A tryptophan lies on one strand of the binding site, in the company of lysines and arginines, while leucines and an isoleucine form a hydrophobic patch nearby. The target is a DUF3883 domain-containing protein from Haloplanus, possibly a single domain of it, and the binder is a helical minibinder of 66 residues. All structures and outcomes here are computed, by comparing predicted interfaces, and none is measured.

Target: MTQRHRLSRTERRRLQEDTGDLAETIATDVYAGYNPFVDAEWYDAKRDSGAVLEVKSALSTLANGADGRFRLWREQHEQLLEHDRDGSARYAFVLFDIDGREPVAHLVQKPPAKVGRIIGARGGWGPSGHDSQGEQHKLPIEAIFEDYDS

Starting design: MTAAELYDRMEDHMSEKQEQRFQVIVLLYVQGLKSGTLTPEEQAEFDEVMAEAKEPMRQALRELGQ

Backbone model:
Amino acid sequence: MTQRHRLSRTERRRLQEDTGDLAETIATDVYAGYNPFVDAEWYDAKRDSGAVLEVKSALSTLANGADGRFRLWREQHEQLLEHDRDGSARYAFVLFDIDGREPVAHLVQKPPAKVGRIIGARGGWGPSGHDSQGEQHKLPIEAIFEDYDS
Amino acid sequence: MTAAELYDRMEDHMSEKQEQRFQVIVLLYVQGLKSGTLTPEEQAEFDEVMAEAKEPMRQALRELGQ
Repeated sequence: MTQRHRLSRTERRRLQEDTGDLAETIATDVYAGYNPFVDAEWYDAKRDSGAVLEVKSALSTLANGADGRFRLWREQHEQLLEHDRDGSARYAFVLFDIDGREPVAHLVQKPPAKVGRIIGARGGWGPSGHDSQGEQHKLPIEAIFEDYDS
Repeated sequence: MTAAELYDRMEDHMSEKQEQRFQVIVLLYVQGLKSGTLTPEEQAEFDEVMAEAKEPMRQALRELGQ
């Protein structure tokens, strides 16, 4: 289910300081029970139950006018899949729509297996020029937010 | 070569955090730059992200045969 979160003036200022931290804050406010800002290599937030949340963010429109996309990383994904064997892992995708007069974040949760099937159907994992996380996939907005018009 | 190909390749040479900051700063500040209304702090921030993007852009252009 897609959630909407209207950005406050304070949140709009935070967007330019650290988009990922803002996304994590919003996601853990919308999806109850996750403690944010966990110092872990493959997830961002964790419930007392041990369930984990990986928060991915994107802008709806990039500076050049192109549609935004979510950058996912194979190593993180494989760890989320393993943890989700008992249903204990989710992605939260946070899409910032800041072109209009009333900036908003759109949020959806997806299980890692479903995200993996989407990636596989769209060409799978590929190399990146950045060595920090290995292989990546750049997932388009419409693959995650089916009703979104770009 | 298209602009989309350039940006996709350029992004590959940035970390996720670096790329997101670049996109947000450029998107929000470009109008103030054109109108001359950026504060000195905003101007420094814009200059910083543009400087950080130089090498990713150079690498992207080289990889695309430009």

Mutations are always in the binder. Each variant is made from, and compared with, the best design so far, called the working design.

E16, in the binder's second helix, forms a salt bridge with target K56 and a hydrogen bond with target W73. What does E16M do?

Result: Predicted affinity falls, and the variant cannot be placed reliably on the target. Methionine lacks the carboxylate that probably anchors this position.

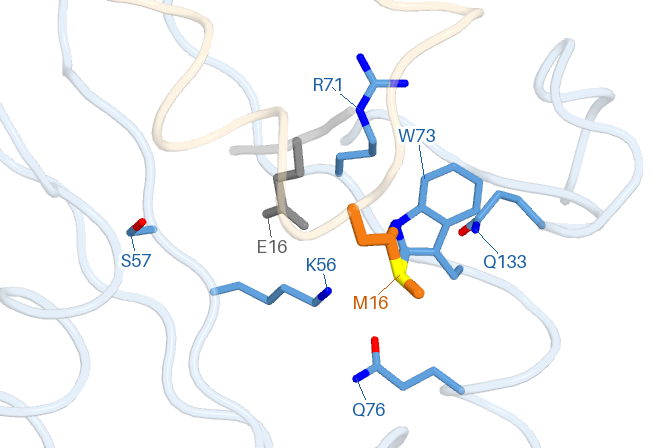
E16M near target K56 and W73, with the old side chain gray, the new one orange and target residues blue. Each close-up shows one of several predicted models, with close polar atoms joined by dashes; the text counts only contacts that most of the models share.

L27, further along that helix, rests against target A63 and I98. How does L27Y fare?

Result: The modelled interaction gets weaker, with no dependable pose. A rigid ring with a polar tip may fit this hydrophobic spot less well than leucine.

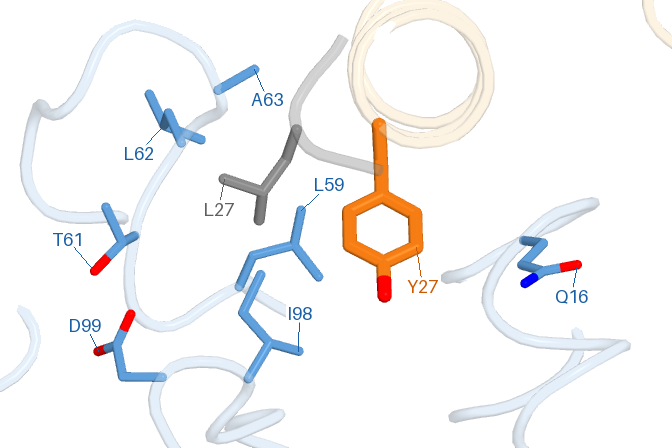
L27Y beside target L59, A63 and I98.

In the first helix, D8 pairs with target R69, and its backbone hydrogen-bonds to target K138. What follows from D8H?

Result: The mutation is predicted to weaken binding and leaves the pose uncertain. Giving up a negative charge beside basic residues is a plausible cause.

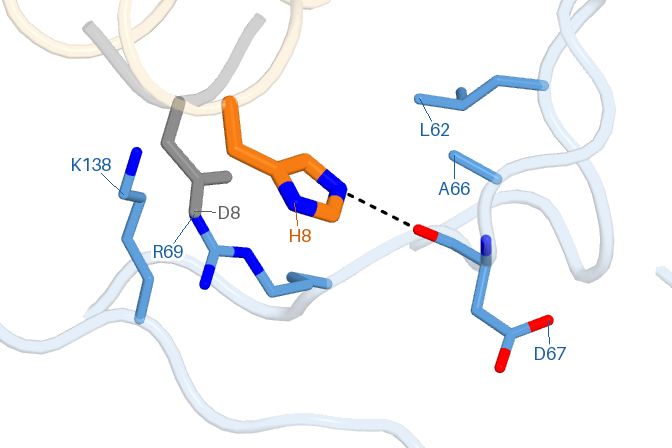
D8H with target R69 and K138.

R9, also in the first helix, has no persistent contact with the target. What is the effect of R9K?

Result: This is a predicted loss, without a reliable pose. The charge is unchanged, and the contacts offer no explanation.

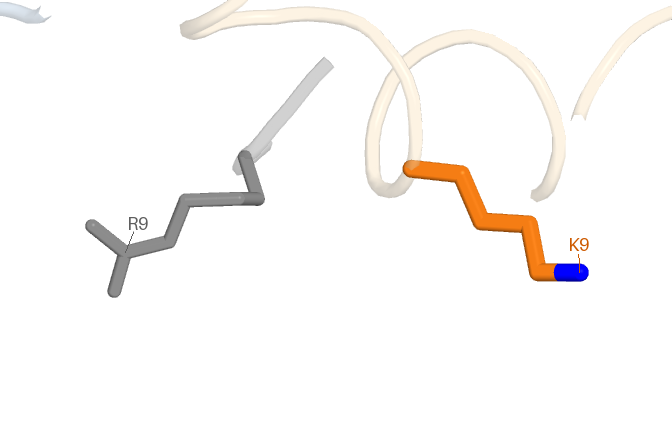
R9K overlaid on the earlier design's pose, with no target residue close enough to draw.

D12, at the end of the first helix, makes a salt bridge with target K138, a hydrogen bond with target Q136, and backbone-to-backbone hydrogen bonds with target G129 and H130. What happens with D12G?

Result: Predicted affinity drops, and no clear binding mode emerges. Glycine removes the charge and may also loosen the helix end.

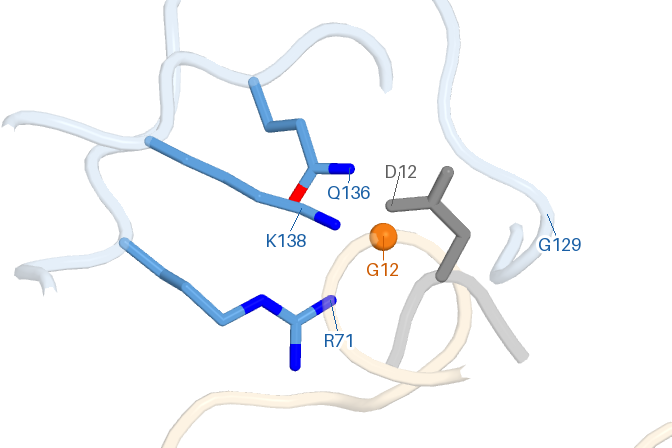
D12G overlaid on the earlier pose, near target G129, Q136 and K138.

D12N replaces the same aspartate, the partner of target K138, with a neutral amide. How does it compare?

Result: It is expected to reduce affinity, and the pose is again uncertain. Asparagine has nearly the same shape, which suggests that the charge matters.

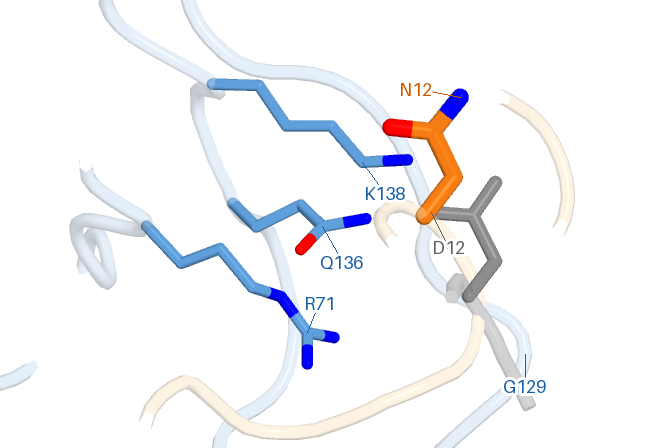
D12N overlaid on the earlier pose, beside target Q136 and K138.

The backbone of loop residue M14 hydrogen-bonds to target R71. In the second helix, Q20 touches target T19 and hydrogen-bonds to target S57, while I25 contacts target Q16. What does M14Y+Q20N+I25S do?

Result: The modelled interaction weakens and has no trustworthy pose. Asparagine may fall short of target S57, and serine offers little packing surface, but the three effects cannot be separated.

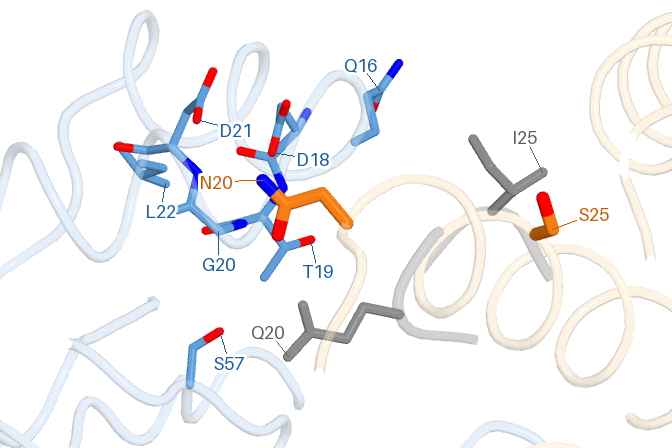
Q20N and I25S overlaid on the earlier pose, with target Q16, T19 and S57.

D12Y puts an aromatic ring where aspartate meets target Q136 and K138. What is the outcome?

Result: Predicted affinity declines, with no settled pose. Like glycine and asparagine, tyrosine cannot form the salt bridge, the likely common cause.

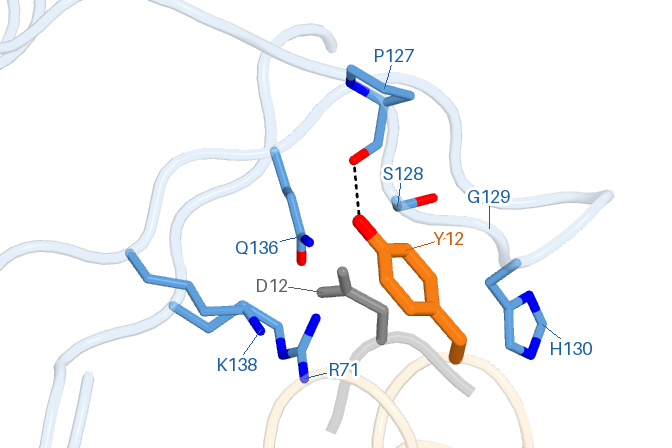
D12Y among target G129, H130, Q136 and K138.

I25V takes one methyl group from a side chain lying against target Q16. What does that change?

Result: Predicted affinity rises sharply, and this variant becomes the working design. V25 still touches target Q16, binder R21 now hydrogen-bonds to that residue's backbone, and binder E45 packs against it. Binder L28 reaches target I98, while binder Y7 loses target N64 and binder D8 loses its backbone bond to target K138. A smaller, still hydrophobic side chain may let the second helix settle more closely.

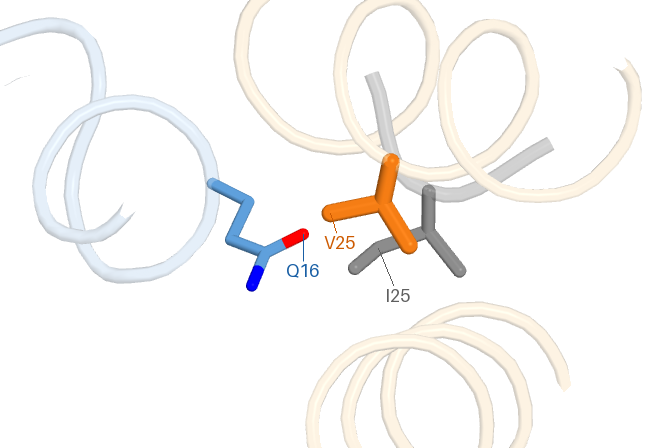
I25V next to target Q16.

E11, in the first helix, forms salt bridges with target R69 and K138 and also packs against the latter. How does E11D fare?

Result: It is predicted to weaken binding. D11 keeps both salt bridges, its backbone bonds to target R71, and binder E19 pairs with target R69. The packing on target K138 disappears, however, so the shorter side chain may simply cover less surface.

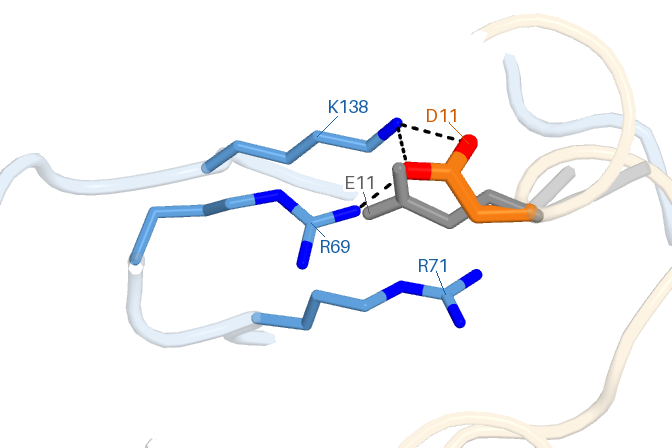
E11D with target R69, R71 and K138.

Q23, in the second helix, leans on target L62. What comes of Q23A?

Result: The modelled interaction gets stronger, and Q23A joins the working design. A23 only grazes target L59 and L62, and binder D8 gains a salt bridge with target K138. Alanine favors helices, and it may help to remove a polar amide from between leucines.

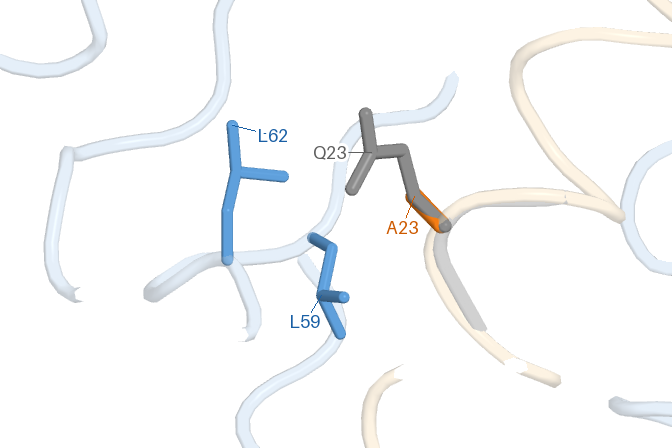
Q23A beside target L59 and L62.

E11 now contacts target R69, R71 and K138; E16 engages target K56 and W73; and V24, in the second helix, sits against target L15, Q16 and L59. What does E11D+E16Q+V24I do?

Result: The predicted loss is large, and no reliable pose remains. E11D has already fared poorly alone, glutamine gives up a salt bridge, and isoleucine may crowd its neighbors, but their shares are unknown.

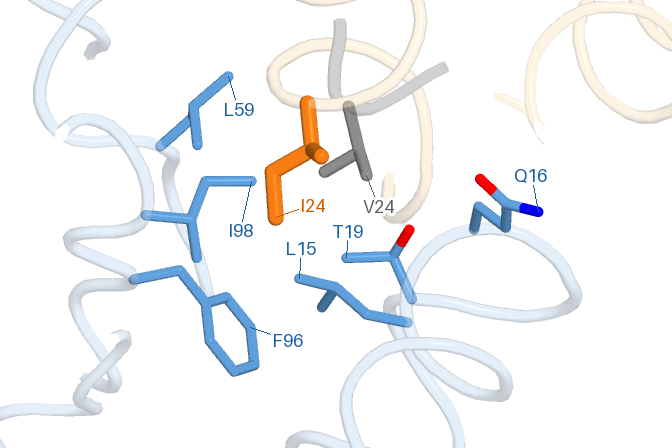
V24I overlaid on the earlier pose, near target L15, Q16 and L59.

Q31, late in the second helix, hydrogen-bonds to target D99. What is the effect of Q31I?

Result: Predicted affinity falls steeply, and the pose becomes uncertain. Isoleucine cannot supply that hydrogen bond and would probably put a greasy group beside a charge.

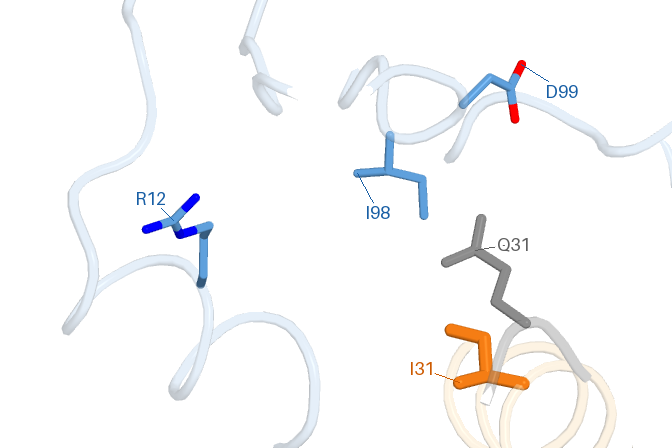
Q31I near target R12, I98 and D99.

With A23 in place, E11 packs against target R71 and K138 as well as pairing with target R69 and K138. How does E11D alone fare in this setting?

Result: It is expected to reduce affinity greatly. The salt bridges and the backbone bond to target R71 persist, binder D12 touches target S128, and binder E19 pairs with target R71. Yet the packing at position 11 is gone, again suggesting that length matters there.

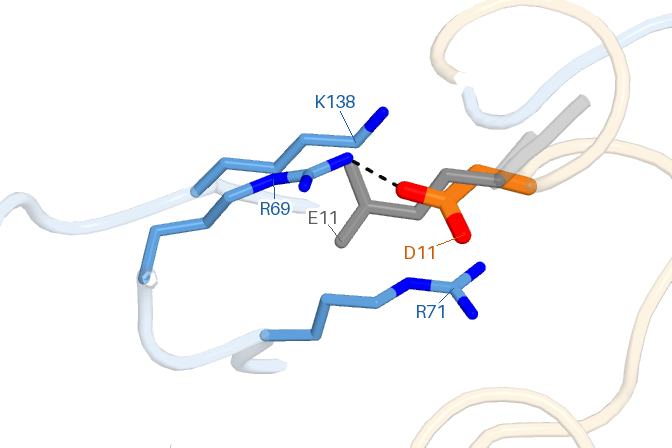
E11D amid target R69, R71 and K138.

S15, in the loop between the first two helices, hydrogen-bonds through its backbone to target H130. What follows from S15P?

Result: The modelled interaction gets weaker. P15 merely brushes target R71, H130 and Q133, and binder Q31 loses its bond to target D99. Proline has no backbone NH and restricts the loop, which may shift the following helix.

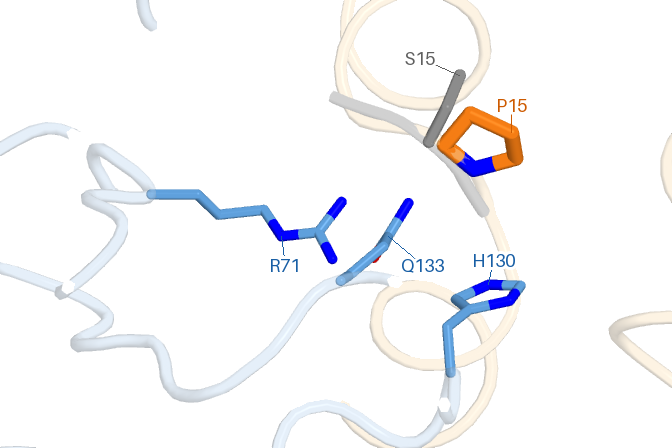
S15P with target R71, H130 and Q133.

D8 pairs with target R69 and K138, A23 lightly touches target L59 and L62, and L27 packs against target L59, A63 and I98. What does D8P+A23V+L27E do?

Result: It is predicted to weaken binding substantially, leaving no dependable pose. Proline within a helix, added bulk at position 23 and a charge in the hydrophobic patch could each contribute.

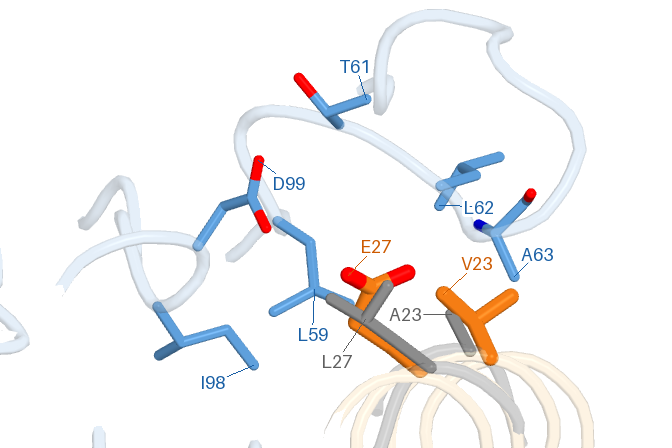
A23V and L27E facing target L59, L62, A63 and I98.

E11 contacts target R69, R71 and K138; D12 bonds to target G129, H130, Q136 and K138; and the S15 backbone bonds to target H130. What is the outcome of E11R+D12E+S15G?

Result: This is a predicted gain, and all three mutations enter the working design. R11 packs on target L62 and R69, despite the latter's like charge, and hydrogen-bonds to the backbone of target D67. E12 takes over the salt bridges with target R69 and K138, and the G15 backbone bonds to target R71.

Binder A4, Y7 and D8 all gain contact with target N64, while binder D8 loses its salt bridges and binder V24 leaves target L59. The first helix seems to find a new register, although no single mutation can be credited.

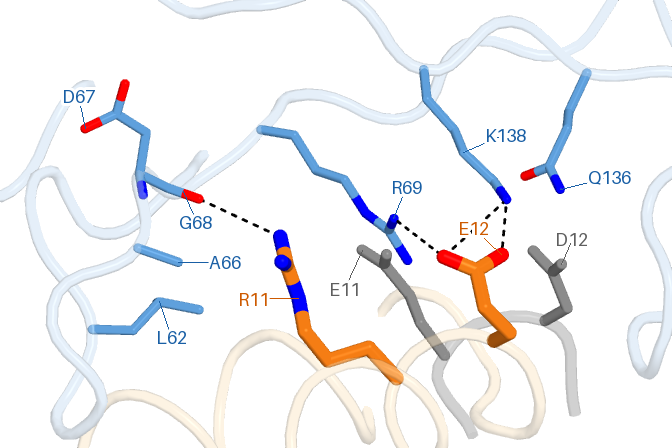
E11R and D12E with target L62, D67, R69 and K138.

E12 now bridges target R69 and K138. What happens when E12D restores the original aspartate?

Result: Predicted affinity drops sharply, with no clear pose. The charge is the same, so glutamate's extra reach is probably needed alongside R11 and G15.

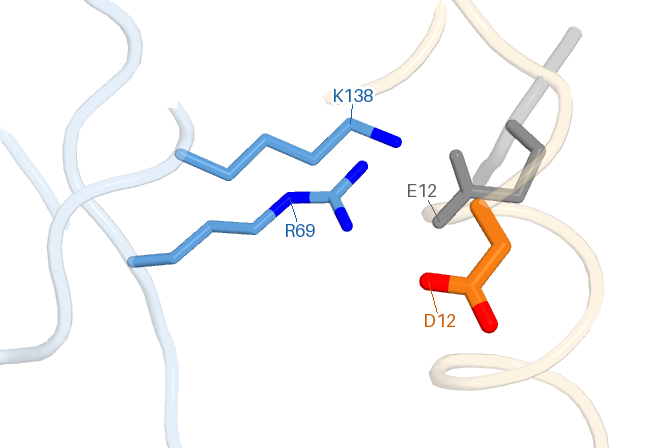
E12D overlaid on the earlier pose, beside target R69 and K138.

Y7, in the first helix, lies against target L62 and N64. How does Y7A fare?

Result: The modelled interaction gets much weaker, and the variant cannot be placed reliably. Alanine probably leaves bare the stretch of target loop that the ring covered.

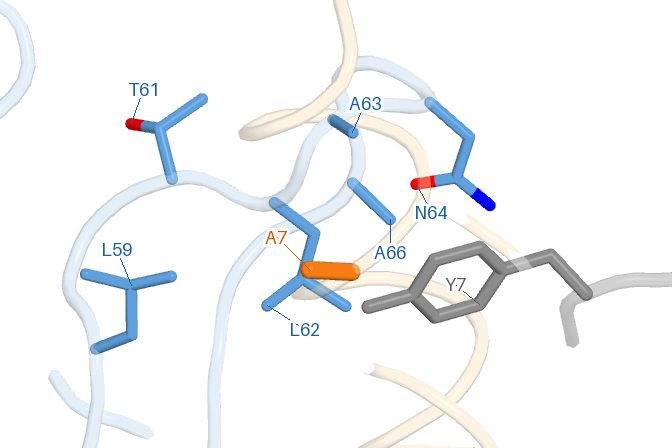
Y7A overlaid on the earlier pose, near target L62 and N64.

The best design overall carries E11R+D12E+S15G+Q23A+I25V. Its interface is confidently modelled, and its predicted affinity is far above that of the start.

Final design: MTAAELYDRMREHMGEKQEQRFAVVVLLYVQGLKSGTLTPEEQAEFDEVMAEAKEPMRQALRELGQ

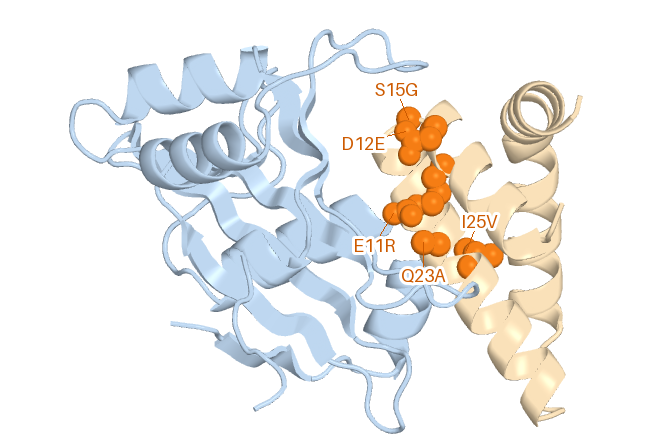
The final complex, with the target pale blue, the binder pale orange and side chains that differ from the start as orange spheres.

The predictions favor a binder that meets this target's basic residues with acids of sufficient reach. Glutamate at binder position 12 pairs with target R69 and K138, and glutamate at 16 engages target K56 and W73, with binder E19 adding bridges to target R69 and R71. Position 11 appears to need length: glutamate outperforms aspartate, and arginine serves when accompanied by E12 and G15.

On the hydrophobic side, the models favor tyrosine at binder position 7 against target L62 and N64, and leucine at 27 against target L59, A63 and I98. Smaller side chains suit positions 23 and 25, with alanine by target L59 and valine by target Q16. Binder V24 and L28 complete the packing, and glutamines at 20 and 31 hydrogen-bond to target S57 and D99.

The predictions argue against neutral residues at binder positions 12 and 16, shortened acids at 11 or in the final arrangement at 12, proline at 15, alanine at 7, tyrosine at 27, and a hydrophobic replacement for the glutamine at 31.